User: The target is a bacterial PRTase associated wHTH domain-containing protein.

Target sequence: MKGSEKQVLNIIKELEQTDKESVAFKLGISIEYVAQICSILIKDGYIEEKPSGKFKLTLRGKKFTSSVKAKKPLVSI

Starting binder: SLKMKKIKEAQQDIVNWFREFFDPDTQKLGDSLLQHFQKAIDDEKILLKILNQLEQNEDIPDPEFKQLVRKAKKVVQQ

Structure prediction before any mutation:
């Protein structure tokens, strides 16, 4: 995943629900570029567009924008 | 052999689950696990030990992950 796609996804996660204009403003990039990124994220199943025109994370988007916090090594042999 | 091919595919599915995360530290856990799988090649006892530790890992309660691990164990125990 490209750095700009990751940045857009993280903003949508942070705001929980937002639109292209708010994302573009926060990142300092064009609305058209944000729209292209959101189209990719929808196609890949990370976000969905609500009837309001706002975006939110899918369950897949929420899972893979989190992290695994391992307190110990995964494997000990 | 067909069994070994299925084992490698099941191992790769587990590694890929980590690699799908955006967080680089989580992705590195997948890379570390791949190294352990490679060292366990042709040693079913060590491989099952690894898979059992993954299945019992409290830091990864995700049911999809646990299902991938159980699938791998089933293939190994054929």
């Amino acid at each position: 995943m490209k750095g700009s796609e990751k940045q857009v996804l993280n903003i949508i996660k942070e705001l929980e629900q937002t639109d292209k204009e708010s994302v573009a403003f926060k990142l300092g990039i064009s609305i058209e570029y944000v729209a292209q990124i959101c189209s990719i994220l929808i196609k890949d199943g990370y976000i969905e567009e609500k009837p309001s025109g706002k975006f939110k994370l899918t369950l897949r988007g929420k899972k893979f924008t989190s992290s695994v916090k391992a307190k110990k090594p995964l494997v000990s042999i | 052999s067909l069994k070994m091919k299925k084992i490698k595919e099941a191992q790769q599915d587990i590694v890929n689950w980590f690699r799908e995360f955006f967080d680089p530290d989580t992705q590195k856990l997948g890379d570390s696990l791949l190294q352990h799988f490679q060292k366990a090649i042709d040693d079913e006892k060590i491989l099952l030990k690894i898979l059992n530790q993954l299945e019992q890992n409290e830091d990864i309660p995700d049911p999809e992950f646990k299902q991938l691990v159980r699938k791998a164990k089933k293939v190994v125990q054929q």

Expert: All structures and outcomes here are a model's predictions, and none has been tested experimentally.

User: What does F22->I do in the binder?

Expert: This mutant is more likely to bind, by the model, and becomes the template, the design that further replacements build on. In the loop after helix 1, F22 rests against target M1, K6, L9 and T65. Isoleucine trades M1 for N10 and keeps the backbone hydrogen bond to target F64. Binder W17 also gains contact with F64, while binder E20 loses its salt bridge to target R60.

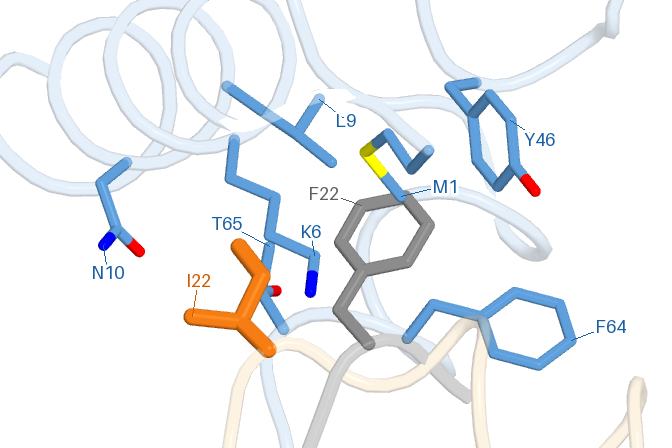
F22->I near target K6, L9, N10 and T65, with the old side chain gray, the new one orange and target residues blue. Dashes in these pictures mark polar contacts in a single prediction; the text follows the consensus of the predictions, so the two can differ.

User: What about I22->Y with Q56->N?

Expert: Predicted binding is about the same, so the template keeps I22. Tyrosine holds the backbone bond and lies against target K6 and F64, leaving L9, N10 and T65, while binder W17 and E20 shift from target F64 to K63. Binder position 56, in helix 3, makes no lasting contact either way.

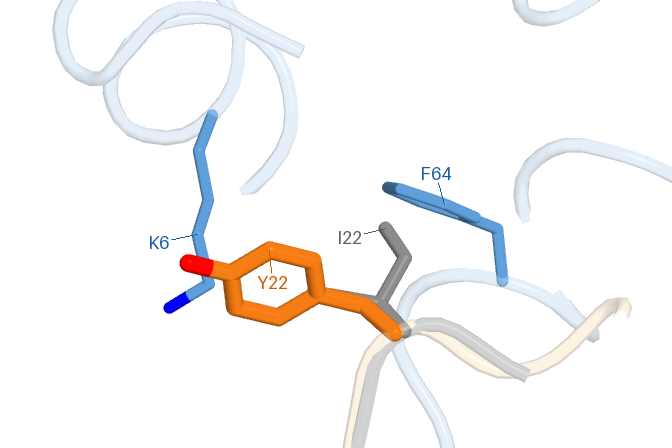
I22->Y beside target K6 and F64, with the old binder overlaid on the new pose.

User: And S32->T?

Expert: By the model, it is about as likely to bind, and the template stands. Neither side chain at this helix 2 position steadily touches the target, which probably explains why an added methyl group matters little.

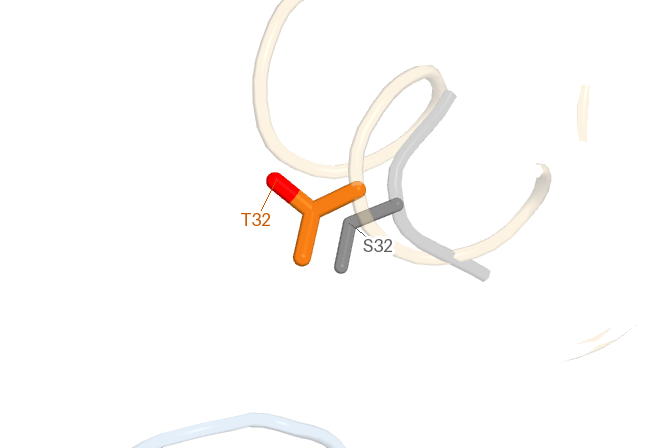
S32->T, with no target residue near enough to draw.

User: How does W17->Y with F21->D fare?

Expert: A far weaker binder is expected. In the template, W17 of helix 1 meets target F64 and V68, and loop residue F21 nestles against target K63, F64, S66, S67 and V68. The mutant cannot be placed reliably, so its contacts are unknown. Swapping a nonpolar ring for a small charged group plausibly undoes that packing, though either replacement could contribute.

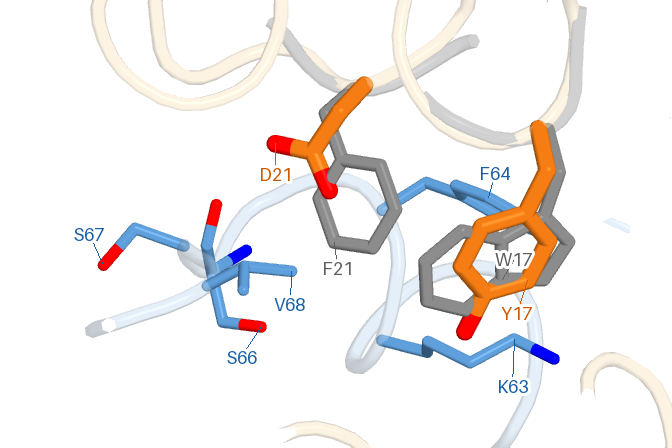
W17->Y and F21->D overlaid on the template's pose, near target K63, F64 and V68.

User: What happens with D23->T and E64->D?

Expert: The model makes this mutant less likely to bind. Loop residue 23 stays against target S67 and adds a hydrogen bond to the S66 backbone. In helix 4, E64 forms salt bridges with target R60 and K63, but the shorter aspartate reaches only K63. Binder E20 picks up R60, yet binder W17 and I22 lose target F64 and L9, respectively. The replacements' effects cannot be separated.

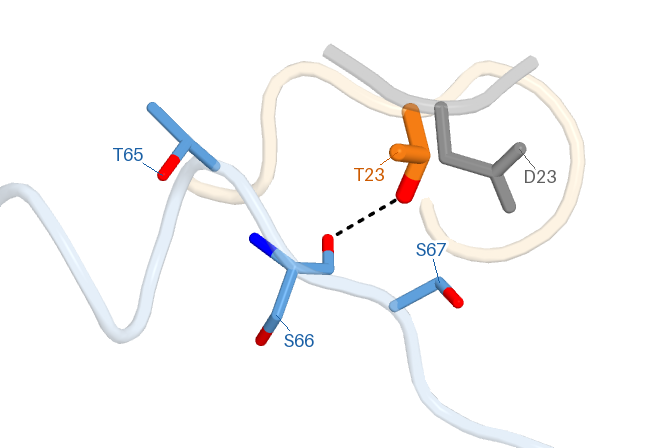
D23->T beside target T65, S66 and S67.

User: And Q11->T with I22->F?

Expert: It is expected to be a weaker binder. The restored phenylalanine touches target M1, K6, Y46 and F64, giving up isoleucine's contacts with L9, N10 and T65. Binder position 11, in helix 1, has no steady contact before or after, so F22 is the likelier cause, consistent with the first mutant.

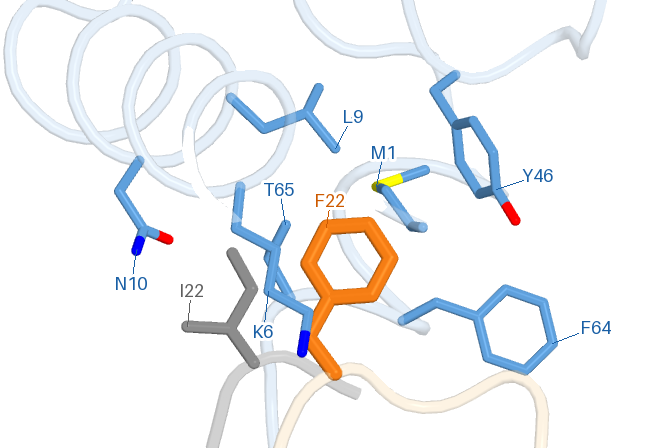
I22->F among target M1, K6, L9, N10, Y46, F64 and T65.

User: What about F21->Y with I50->R?

Expert: Binding is less likely, by the model. Y21 keeps the same target neighbours, and R50 in helix 3 retains isoleucine's contacts with target V75 and I77 while hydrogen bonding to the S76 backbone. Despite further gains elsewhere, binder W17 loses target F64 and binder L29 loses target L74. Both replacements bring polar groups to nonpolar contacts, which may cost more than the new bonds repay.

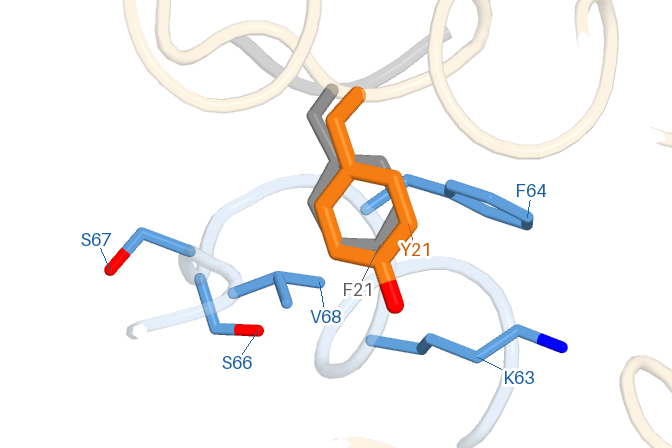
F21->Y against target K63, F64, S66, S67 and V68.

User: What does Q53->H do?

Expert: The prediction is a weaker binder. Q53, in helix 3, hydrogen bonds to the backbone of target S76, whereas histidine only grazes L74 through I77. Binder I50 also loses target I77. The stiffer ring seems unable to reproduce the bond made by glutamine's amide.

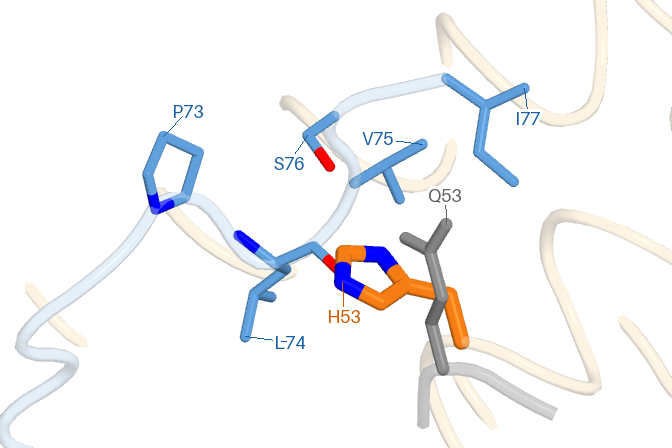
Q53->H alongside target P73 through I77.

User: And D62->E with E64->I?

Expert: This mutant is far less likely to bind, by the model. Binder D62, in the loop before helix 4, pairs with target K63, and binder E64 with target R60 and K63. Neither new residue holds a contact, although binder E20 now pairs with K63. Losing the original salt bridges probably matters, and keeping the charge at 62 does not preserve its bridge here.

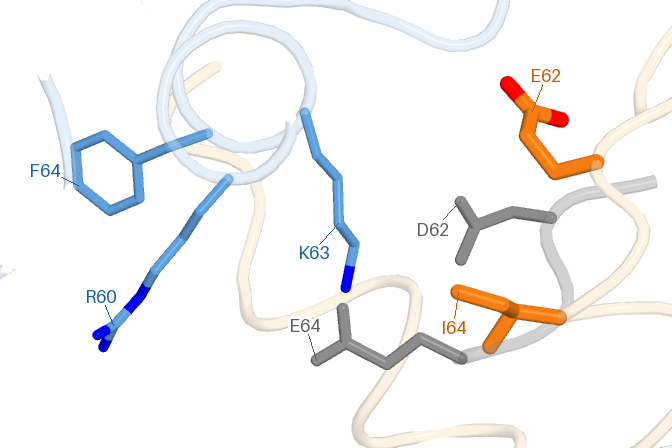
D62->E and E64->I near target R60, K63 and F64.

User: How about Q27->F with Q53->F?

Expert: It is expected to be a much weaker binder. In the template, Q27 of helix 2 just brushes target K6, and Q53 bonds to the target S76 backbone. A phenylalanine side chain cannot make that bond, but without a dependable pose for the mutant, the cause remains uncertain.

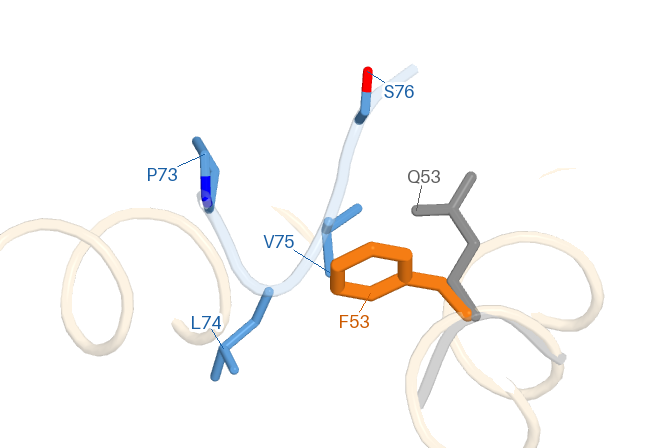
Q53->F overlaid on the template's pose, near target P73 through S76.

User: What about F21->E?

Expert: The model finds binding far less likely, and settles on no trustworthy pose. This replacement isolates position 21: a carboxylate appears to be a poor substitute for the ring that lies against target K63, F64 and S66 through V68, even with that lysine nearby.

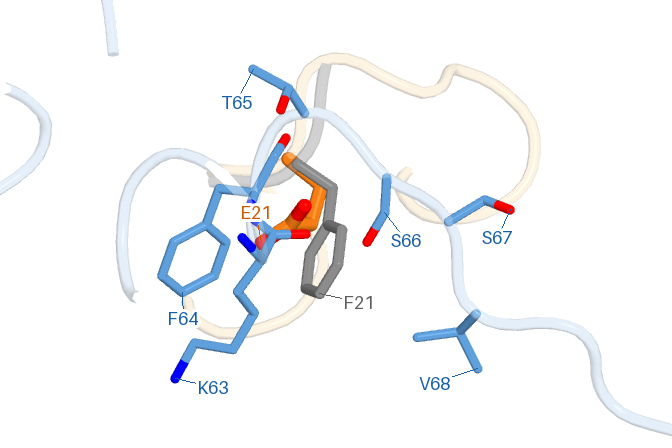
F21->E overlaid on the template's pose, beside target K63 through V68.

User: And E20->G with T26->M?

Expert: A much weaker binder is predicted. E20, in helix 1, hydrogen bonds to target Y46 and touches F64. T26, in helix 2, sits against target V68 and bonds to its backbone. Glycine removes a side chain and may loosen the helix, while methionine lacks threonine's hydroxyl. The mutant's placement is too uncertain to show which matters.

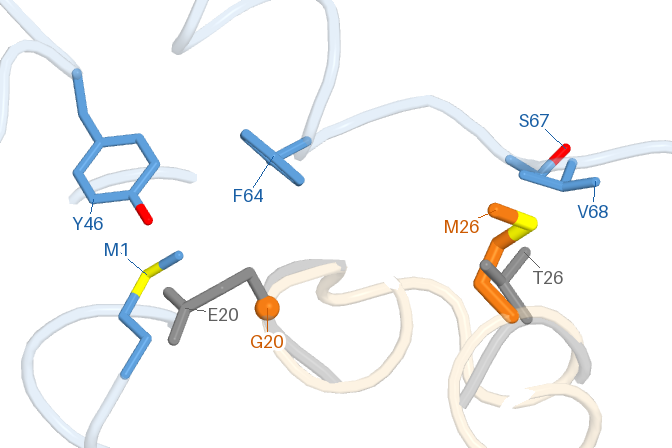
E20->G and T26->M overlaid on the template's pose, near target Y46, F64 and V68.

User: What does D23->Q do?

Expert: It is less likely to bind, by the model. Aspartate touches target S67; glutamine keeps that contact, adds S66 and hydrogen bonds to the T65 backbone. These added contacts do not explain the decline.

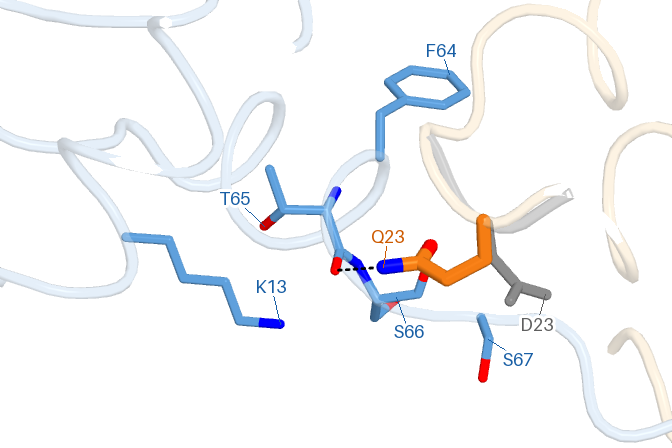
D23->Q near target T65, S66 and S67.

User: How does I22->D with Q53->K fare?

Expert: It is expected to bind about as well, and the template is unchanged. D22 gives up target L9, N10 and T65, but keeps the backbone bond to F64 and forms a salt bridge with K6. K53 loses the bond to target S76 and only skims L74 and S76. A gain at one site may offset a loss at the other.

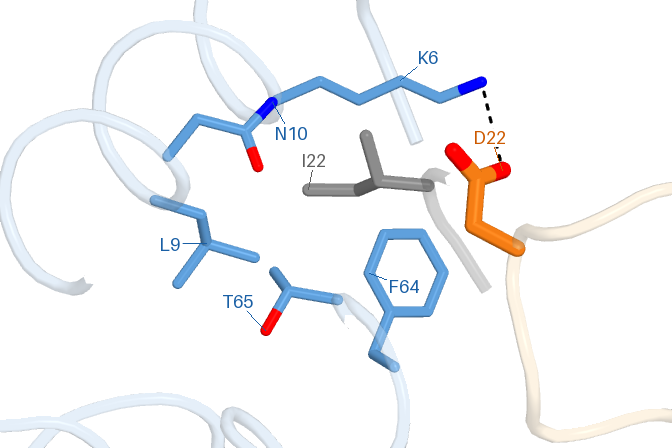
I22->D among target K6, L9, N10, F64 and T65.

User: And L29->W?

Expert: The expectation is a weaker binder. L29, in helix 2, touches target V68 and L74. Tryptophan keeps L74 and reaches A70 and P73 but leaves V68, suggesting that the bulky ring fits this nonpolar spot less well.

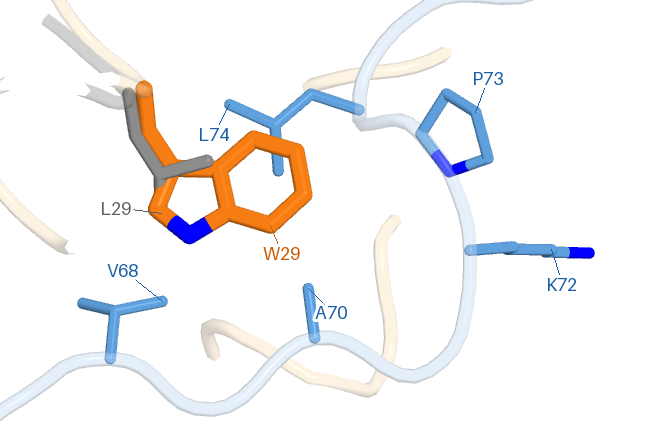
L29->W near target V68, A70, P73 and L74.

User: What about K5->R with I22->V?

Expert: By the model, this mutant is more likely to bind, and both replacements enter the template. Valine, branched like isoleucine but a carbon smaller, drops target L9 while keeping K6, N10, T65 and the backbone bond to F64. Binder position 5, in helix 1, makes no steady contact in either form. Valine may fit more comfortably, but the contacts show no clear reason, and neither replacement can be credited alone.

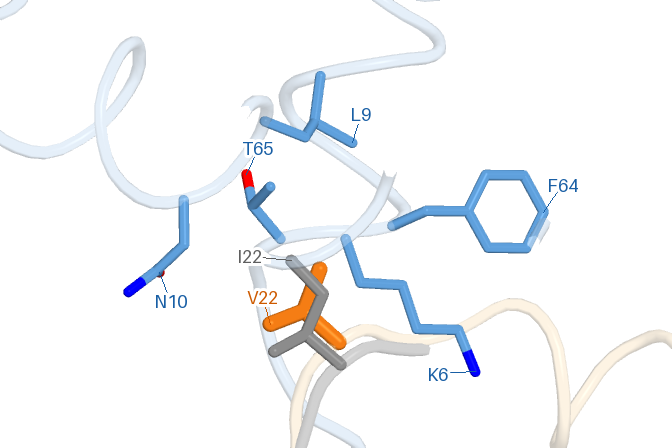
I22->V among target K6, L9, N10, F64 and T65.

User: And F21->I with T26->M?

Expert: It is expected to be a far weaker binder than the new template, and has no reliable pose. Binder F21 and T26 both meet target V68, so removing the aromatic ring and the hydroxyl together plausibly loosens the hold on that stretch.

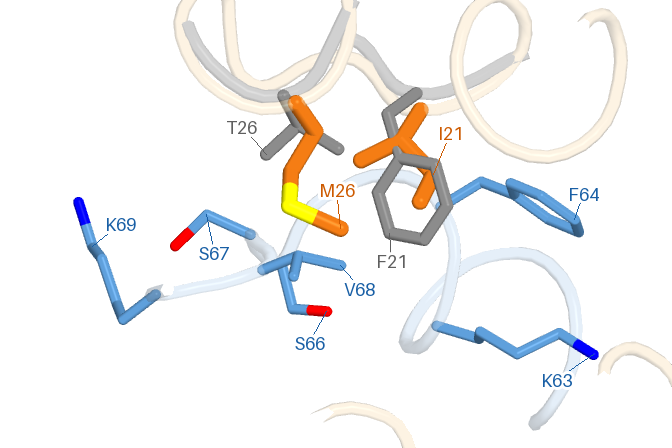
F21->I and T26->M overlaid on the template's pose, near target F64, S67 and V68.

User: Which design is best overall?

Expert: The template carrying K5->R and F22->V relative to the start. By the model, it is far more likely to bind than the starting binder, and its interface is predicted with confidence.

Final binder: SLKMRKIKEAQQDIVNWFREFVDPDTQKLGDSLLQHFQKAIDDEKILLKILNQLEQNEDIPDPEFKQLVRKAKKVVQQ

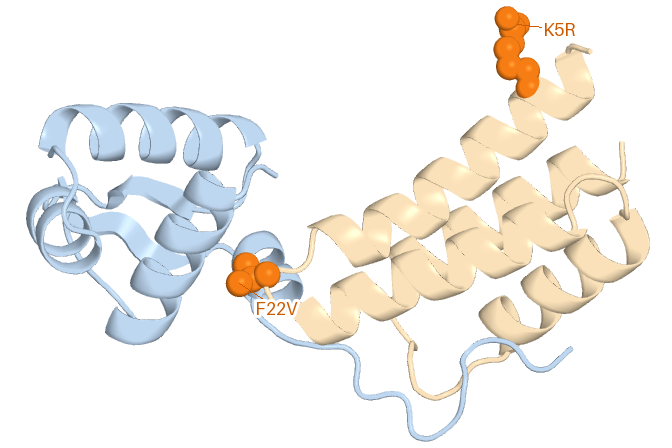
The final complex, with the target pale blue, the binder pale orange and side chains that differ from the start as orange spheres.

User: What does this target want from a binder?

Expert: The predictions favor nonpolar cover for target F64 and the loop running through V68 to I77, supplied by binder W17, F18, F21, L29, I50 and I60. The clearest case is phenylalanine at 21. At binder position 22 they favor valine or isoleucine over phenylalanine, facing target K6, N10 and T65. Tyrosine and aspartate are tolerated there in paired replacements, so size and polarity alone do not decide it.

They also favor keeping binder T26 and Q53, which hydrogen bond to the target backbone at V68 and S76, along with binder D23 beside target S67, and the acidic binder pair D62 and E64 opposite target R60 and K63.

The predictions argue against an acid at binder position 21, glutamine at 23, tryptophan at 29 and histidine at 53. Less certainly, because the evidence comes from paired replacements, they disfavor methionine at 26 and changes to the acidic pair. Extra contacts alone do not make a stronger predicted binder.